Interviewer: The target is a DUF5615 family PIN-like protein from Frankiaceae: MLAENLSGRSDPEMLAAAVAENRIVFTLDRGFGNIRAYPPGSHSGIVVFRLDYQSARAVIAAVEDLVTQHDLTGAVTVVHRGLLRIRREGD

The starting binder is a nanobody: QVQLVESGGGLVQPGGSLRLSCAASRSTSGFIFDGWYRQAPGKERESVASHLVGLPPDYADSVKGRFTISRDNAKNTVYLQMNSLKPEDTAVYYCTTIEYSRARFSWGQGTQVTVSS

How does it sit on the target?

Designer: It has no reliably predicted placement. Every structure and outcome here is computed, and none is measured. Residues are numbered sequentially along each chain, without an antibody numbering scheme.

Interviewer: True or false: with phenylalanine 33 to tyrosine, in CDR1, the nanobody binds about as well as before.

Designer: False; it is predicted to bind better. It now has a defined pose, with Tyr33 resting against and hydrogen bonding to Glu64 on a target helix. The added hydroxyl plausibly anchors the ring in a way phenylalanine cannot. This variant becomes the current lead.

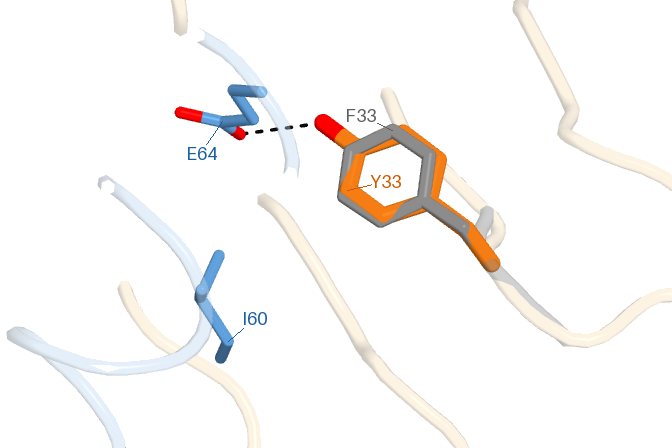
Phenylalanine 33 to tyrosine near target Ile60 and Glu64, with the old binder laid onto the new pose, the old side chain gray, the new orange and target residues blue. Only one of the repeated predictions is pictured each time, with dashes for its possible hydrogen bonds; the discussion ignores those that don't recur across predictions.

Interviewer: Is the interaction likely to be reinforced by aspartate 58 to glutamine with tyrosine 59 to glutamine, in CDR2?

Designer: No, it is predicted to stay about the same. Position 58 gives up its salt bridge to target Arg57 but still touches it, and now Ala56 too. Position 59 loses a backbone hydrogen bond to that arginine, while binder Tyr100 gains contact with target Glu4. The lost bonds seem dispensable or compensated. The current lead stays.

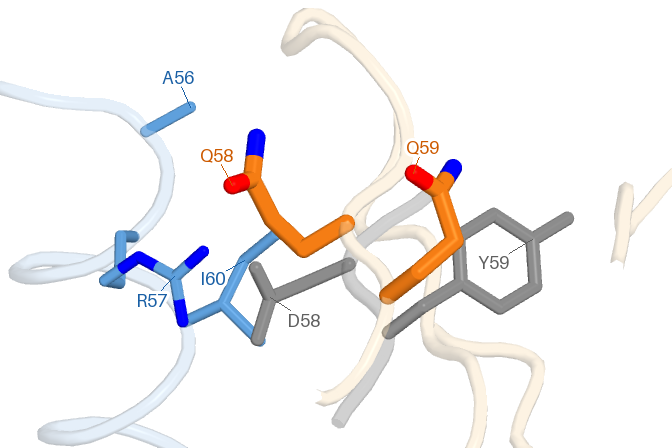
Aspartate 58 and tyrosine 59 each to glutamine, with target Ala56, Arg57 and Ile60.

Interviewer: Imagine changing only proline 56 to valine, in CDR2. How would affinity compare?

Designer: Predicted affinity is far lower, so proline stays. Pro56 lies against target Ala56, whereas the variant cannot be placed with confidence. Valine is also nonpolar, so the missing ingredient may be proline's restraint on the loop backbone.

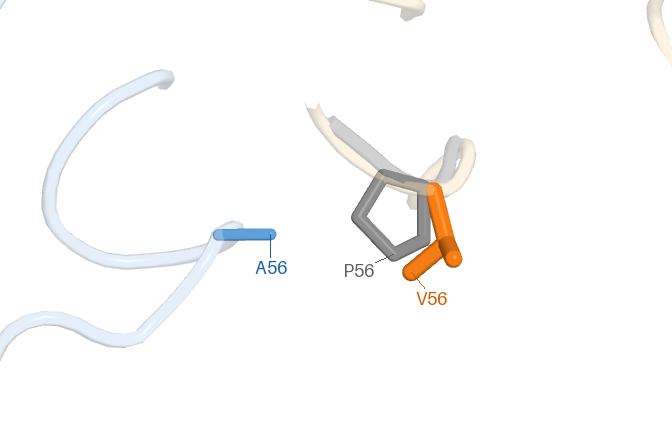
Proline 56 to valine near target Ala56, with the variant laid onto the earlier pose.

Interviewer: Judge tyrosine 100 to methionine with arginine 104 to histidine, in CDR3. Does binding drop?

Designer: Yes, predicted binding drops, and the pair is set aside. Tyr100 leans on target Arg23 and pairs backbones with Ile24; in a shifted pose, Met100 pairs with target Phe26 instead. Arg104's salt bridge to target Asp71 goes, leaving His104 grazing target Val67. Binder Leu52 also leaves target Ile60, and new contacts elsewhere apparently fail to compensate. Neither mutation can be blamed alone.

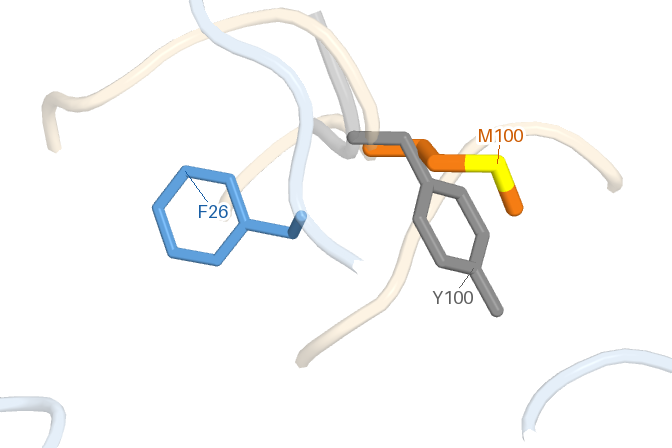
Tyrosine 100 to methionine near target Phe26, with the old binder laid onto the new pose.

Interviewer: Could tyrosine 33 to aspartate cost the binder some grip?

Designer: Yes, the modelled grip loosens, so tyrosine stays. Asp33 touches target Ile60 but lacks the hydrogen bond to Glu64, whose negative charge probably repels it. The pose shifts: binder Ser50 also loses its bond to that glutamate, and binder Leu52 slides from target Ile60 and Val63 to Val59.

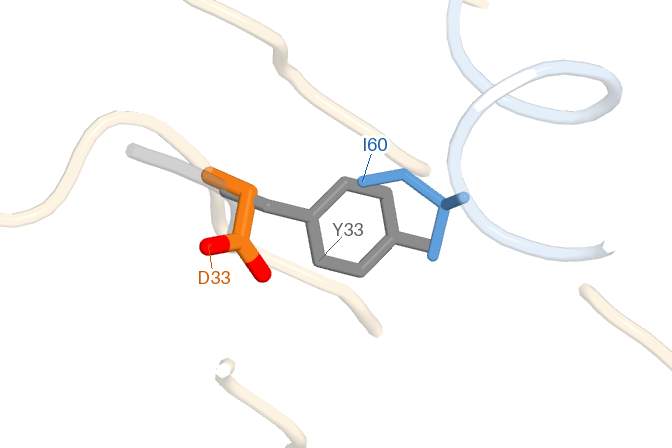
Tyrosine 33 to aspartate near target Ile60, with the old binder laid onto the new pose.

Interviewer: True or false: isoleucine 98 to valine with serine 101 to threonine, in CDR3, roughly matches the current lead.

Designer: True, predicted binding is about equal. The shorter Val98 still reaches target Val67. Thr101 still touches target Asn22, though without serine's backbone hydrogen bond. These conservative mutations seem to preserve enough packing, but neither is carried forward.

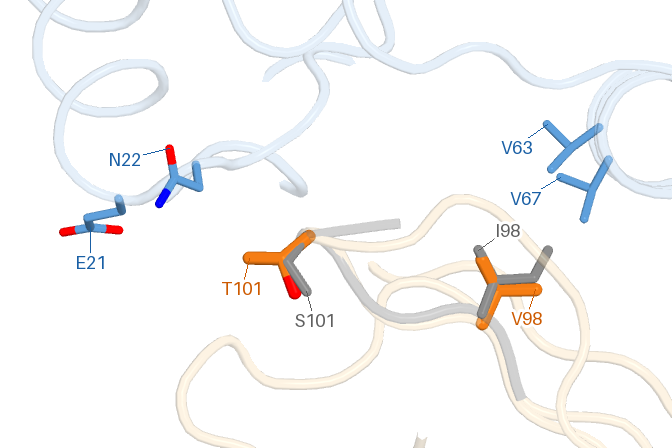
Isoleucine 98 to valine and serine 101 to threonine, with target Glu21, Asn22, Val63 and Val67.

Interviewer: Is tyrosine 33 to arginine likely to reinforce the interaction?

Designer: No, it is predicted to undermine it severely. Tyrosine's packing and hydrogen bond with target Glu64 give way to no dependable pose. Arginine could in principle pair with glutamate, so ring shape and hydroxyl placement probably matter more here than opposite charge. Tyrosine stays.

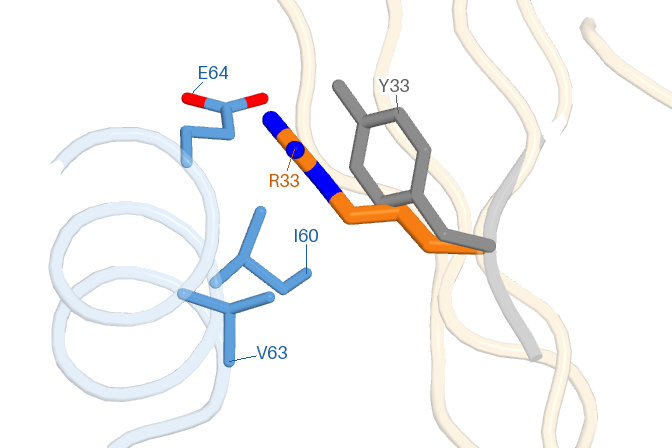
Tyrosine 33 to arginine, laid onto the earlier pose, with target Ile60, Val63 and Glu64.

Interviewer: Imagine tyrosine 33 to asparagine together with aspartate 58 to glutamine. How would affinity compare?

Designer: It is computed to be far lower, and both are dropped. The original residues bond to target Glu64 and Arg57 respectively, while the variant has no trustworthy placement. Gln58 is tolerated in the earlier pair, so suspicion falls on the short, ringless Asn33, though this variant does not isolate it.

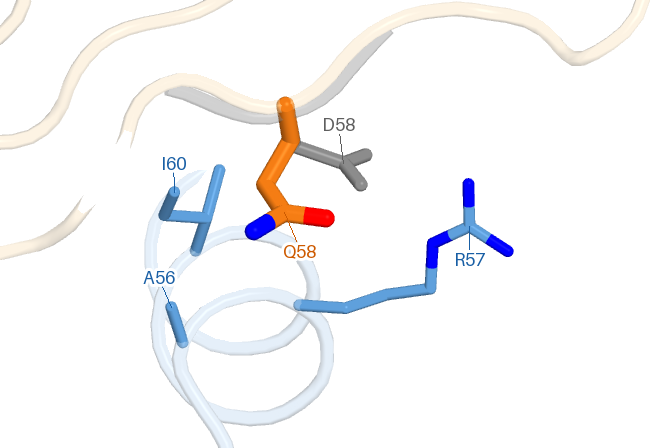
Aspartate 58 to glutamine, laid onto the earlier pose, with target Ala56, Arg57 and Ile60.

Interviewer: Judge leucine 52 to glutamate, in CDR2, with alanine 103 to histidine, in CDR3. Does binding drop?

Designer: Yes, predicted binding drops steeply, with no convincing pose. In the current lead, which stays, Leu52 rests on target Ile60 and Val63, and Ala103 on target Ile24 and Leu72. Both patches are nonpolar, so burying a charge, adding a larger polar ring, or both could be responsible.

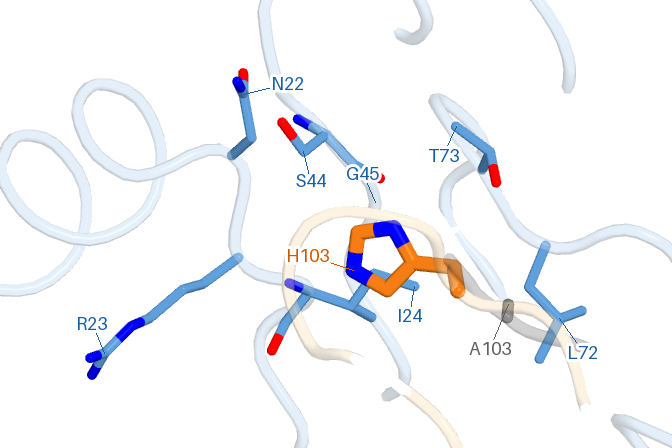
Alanine 103 to histidine, laid onto the earlier pose, with target residues including Ile24, Leu72 and Thr73.

Interviewer: Could serine 50 to glycine, in CDR2, with tyrosine 100 to tryptophan cost some grip?

Designer: Yes, the predicted grip loosens greatly, and neither is kept. Ser50 hydrogen bonds to target Glu64 and Tyr100 lies along target Arg23 and Ile24, but the variant's position is uncertain. Glycine removes a hydroxyl and frees the backbone, while tryptophan adds bulk; either might disturb the fit.

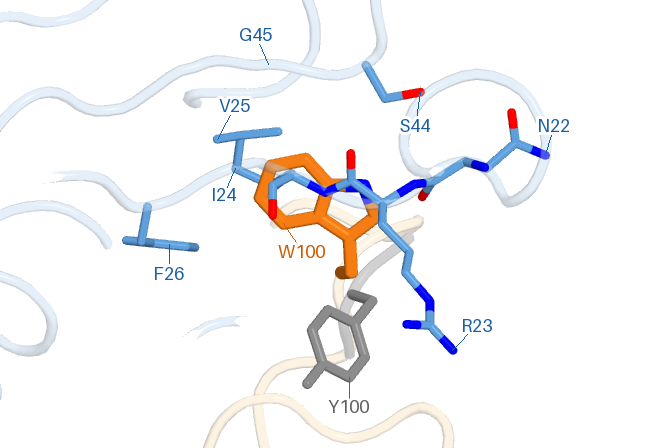
Tyrosine 100 to tryptophan, laid onto the earlier pose, with target residues including Arg23, Ile24 and Phe26.

Interviewer: True or false: leucine 52 to tryptophan leaves binding about equal.

Designer: False; predicted binding is far worse. Leucine fits against target Ile60 and Val63, whereas tryptophan yields no reliable pose. Being hydrophobic seems insufficient here, and the rigid indole is probably too large. Leucine stays.

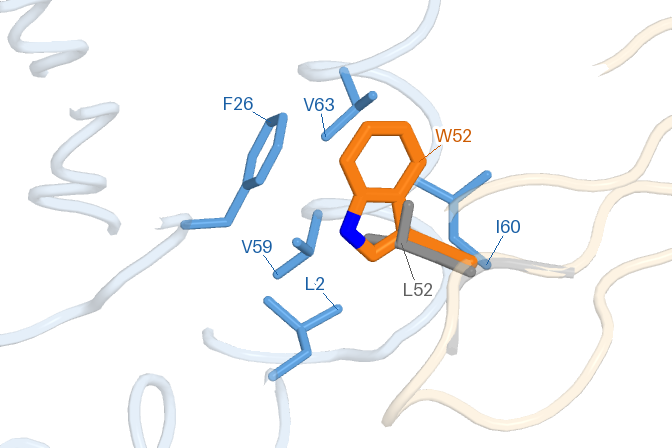
Leucine 52 to tryptophan, laid onto the earlier pose, with target residues including Phe26, Ile60 and Val63.

Interviewer: Is the interaction likely to be reinforced by arginine 102 to glycine with phenylalanine 105 to arginine, in CDR3?

Designer: Yes, it is predicted to strengthen, and this becomes the current lead. Phe105 lies across target Glu64, Val67 and Thr68; Arg105 concentrates on that glutamate with a salt bridge. Position 102 only skims the target either way. Binder Tyr33 and Ser50 gain packing against target Ile60, although Ser50's hydrogen bond to target Glu64 and Arg104's bridge to target Asp71 disappear. The new charge pair is a plausible cause, but glycine's flexibility could contribute.

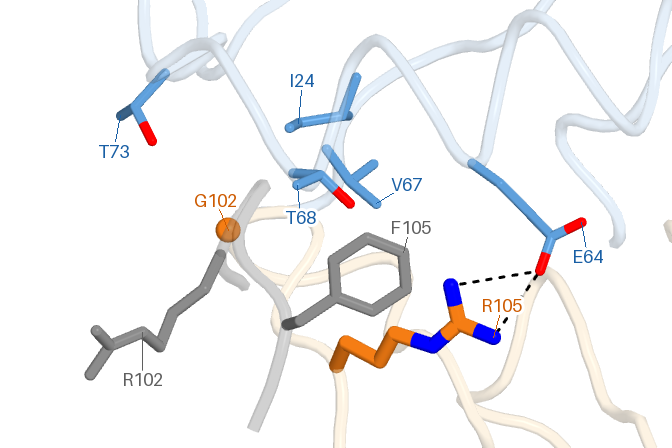
Phenylalanine 105 to arginine and arginine 102 to glycine, with target Ile24, Glu64, Val67, Thr68 and Thr73.

Interviewer: Imagine adding glycine 30 to alanine, in CDR1, and glycine 54 to aspartate, in CDR2. How would affinity compare?

Designer: Predicted affinity is higher, and both join the current lead. Ala30, like glycine, only brushes target Arg23. Position 54 goes from grazing target Asn5 and Leu6 to resting against Met1. That contact may help, as may stiffer loops once the glycines are replaced, but the contributions cannot be separated.

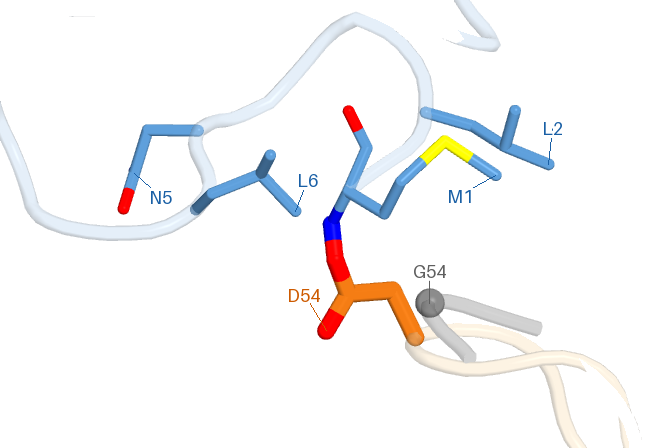
Glycine 54 to aspartate, with target Met1, Leu2, Asn5 and Leu6.

Interviewer: Judge leucine 52 to tryptophan with tyrosine 59 to phenylalanine. Does binding drop?

Designer: Yes, sharply in the prediction, so the current lead stands. Trp52 keeps leucine's partners and adds target Phe26 and Glu64. However, binder Tyr33 and Ser50 lose target Ile60, binder Leu55 loses target Ala56, and position 59 loses its backbone bond to target Arg57. Given tryptophan's result alone, its bulk probably displaces its neighbours.

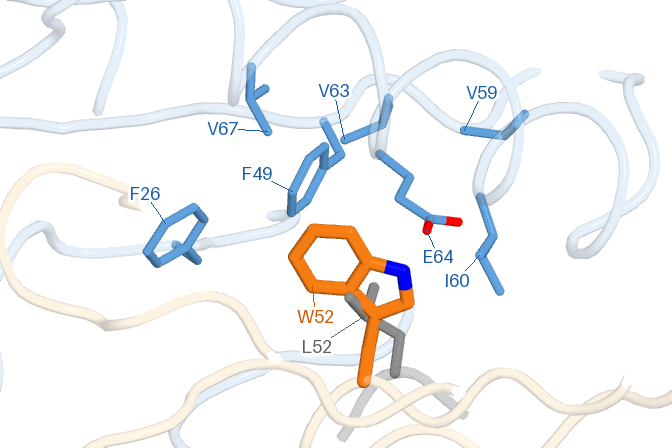
Leucine 52 to tryptophan, with target residues including Phe26, Ile60, Val63 and Glu64.

Interviewer: Could tyrosine 59 to serine with glycine 102 to lysine cost some grip?

Designer: No, the expected grip stays about as before. Ser59 keeps the hydrogen bond to target Arg57, which uses the backbone and so needs no ring. Lys102, like glycine, hardly meets target Asn22, Ile24 and Thr73. Both positions seem permissive, despite some lost packing at binder Ser50 and Pro56. The current lead is unchanged.

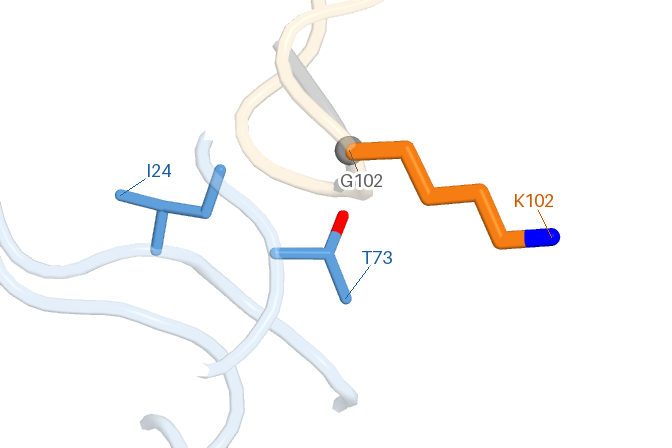
Glycine 102 to lysine, with target Ile24 and Thr73.

Interviewer: True or false: alanine 30 to aspartate with alanine 103 to phenylalanine binds about as well as the current lead.

Designer: False; it is predicted to bind far worse and is discarded. Asp30 turns a faint touch on target Arg23 into a salt bridge. Where Ala103 now meets target Val67, Phe103 also reaches target Ile24, Phe26, Val63, Leu66 and Leu72. These contacts do not explain the loss; crowding is only a guess.

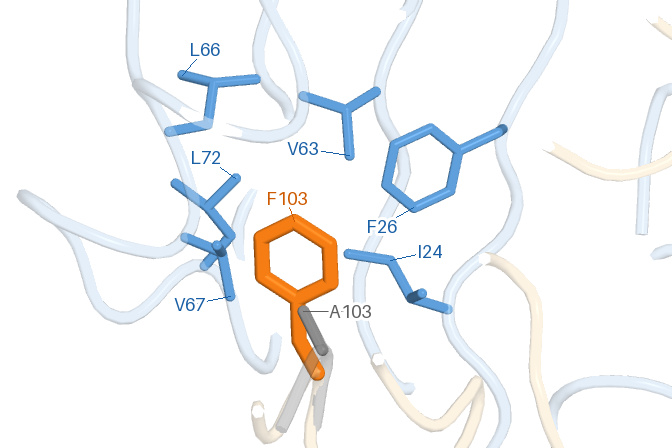
Alanine 103 to phenylalanine, with target Ile24, Phe26, Val63, Leu66, Val67 and Leu72.

Interviewer: Is tyrosine 33 to tryptophan with serine 101 to threonine likely to reinforce the interaction?

Designer: No, it is predicted to weaken it, and neither is kept. Trp33 still lies against target Ile60 and Glu64 but loses the hydrogen bond, while Thr101 keeps serine's bond to the backbone of target Asn22. Binder Ser29 also loses its backbone bond to target Arg23. With threonine tolerated in an earlier pair, tryptophan is the likelier cause.

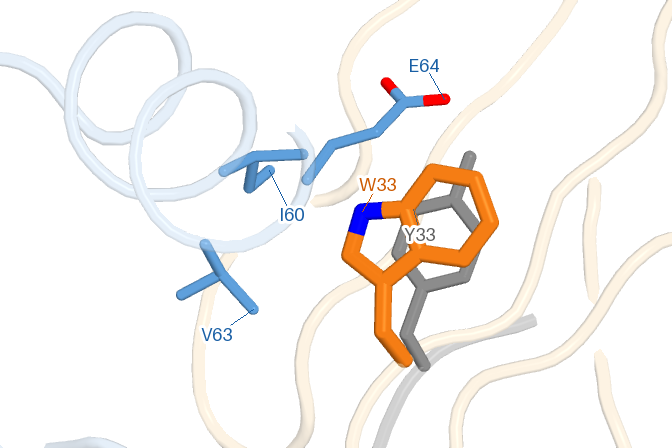
Tyrosine 33 to tryptophan, with target Ile60, Val63 and Glu64.

Interviewer: Which design comes out best overall?

Designer: The one carrying Ala30, Tyr33, Asp54, Gly102 and Arg105: QVQLVESGGGLVQPGGSLRLSCAASRSTSAFIYDGWYRQAPGKERESVASHLVDLPPDYADSVKGRFTISRDNAKNTVYLQMNSLKPEDTAVYYCTTIEYSGARRSWGQGTQVTVSS

It is predicted to bind far better than the start, with moderate confidence in the modelled interface.

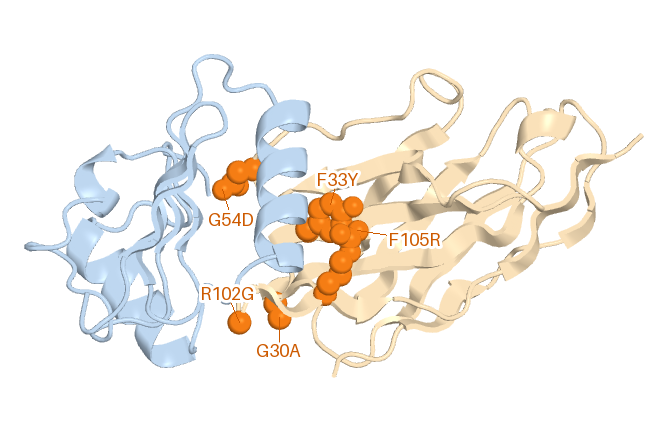
The whole final complex, with the target pale blue, the binder pale orange and side chains that differ from the start as orange spheres.

Interviewer: What does this target want from a binder?

Designer: The predictions favor polar partners for target Glu64: tyrosine at binder position 33, supported by framework Tyr37 and probably Arg105. Beside them, they favor modestly sized nonpolar side chains along the helix, with binder Leu52 on target Ile60 and Val63, Pro56 on target Ala56, and Ile98 and Ala103 on target Val67. Binder Tyr100 holds the target loop at Arg23 and Ile24, and both variants replacing it fare worse, though each carries another mutation.

Binder positions 58, 59, 101 and 102 appear more forgiving. The predictions argue against replacing Tyr33 or Pro56 and against tryptophan at 52. Less certainly, since these come from paired mutations, they disfavor charge at 52 and large rings at 103, even where the bulk adds contacts.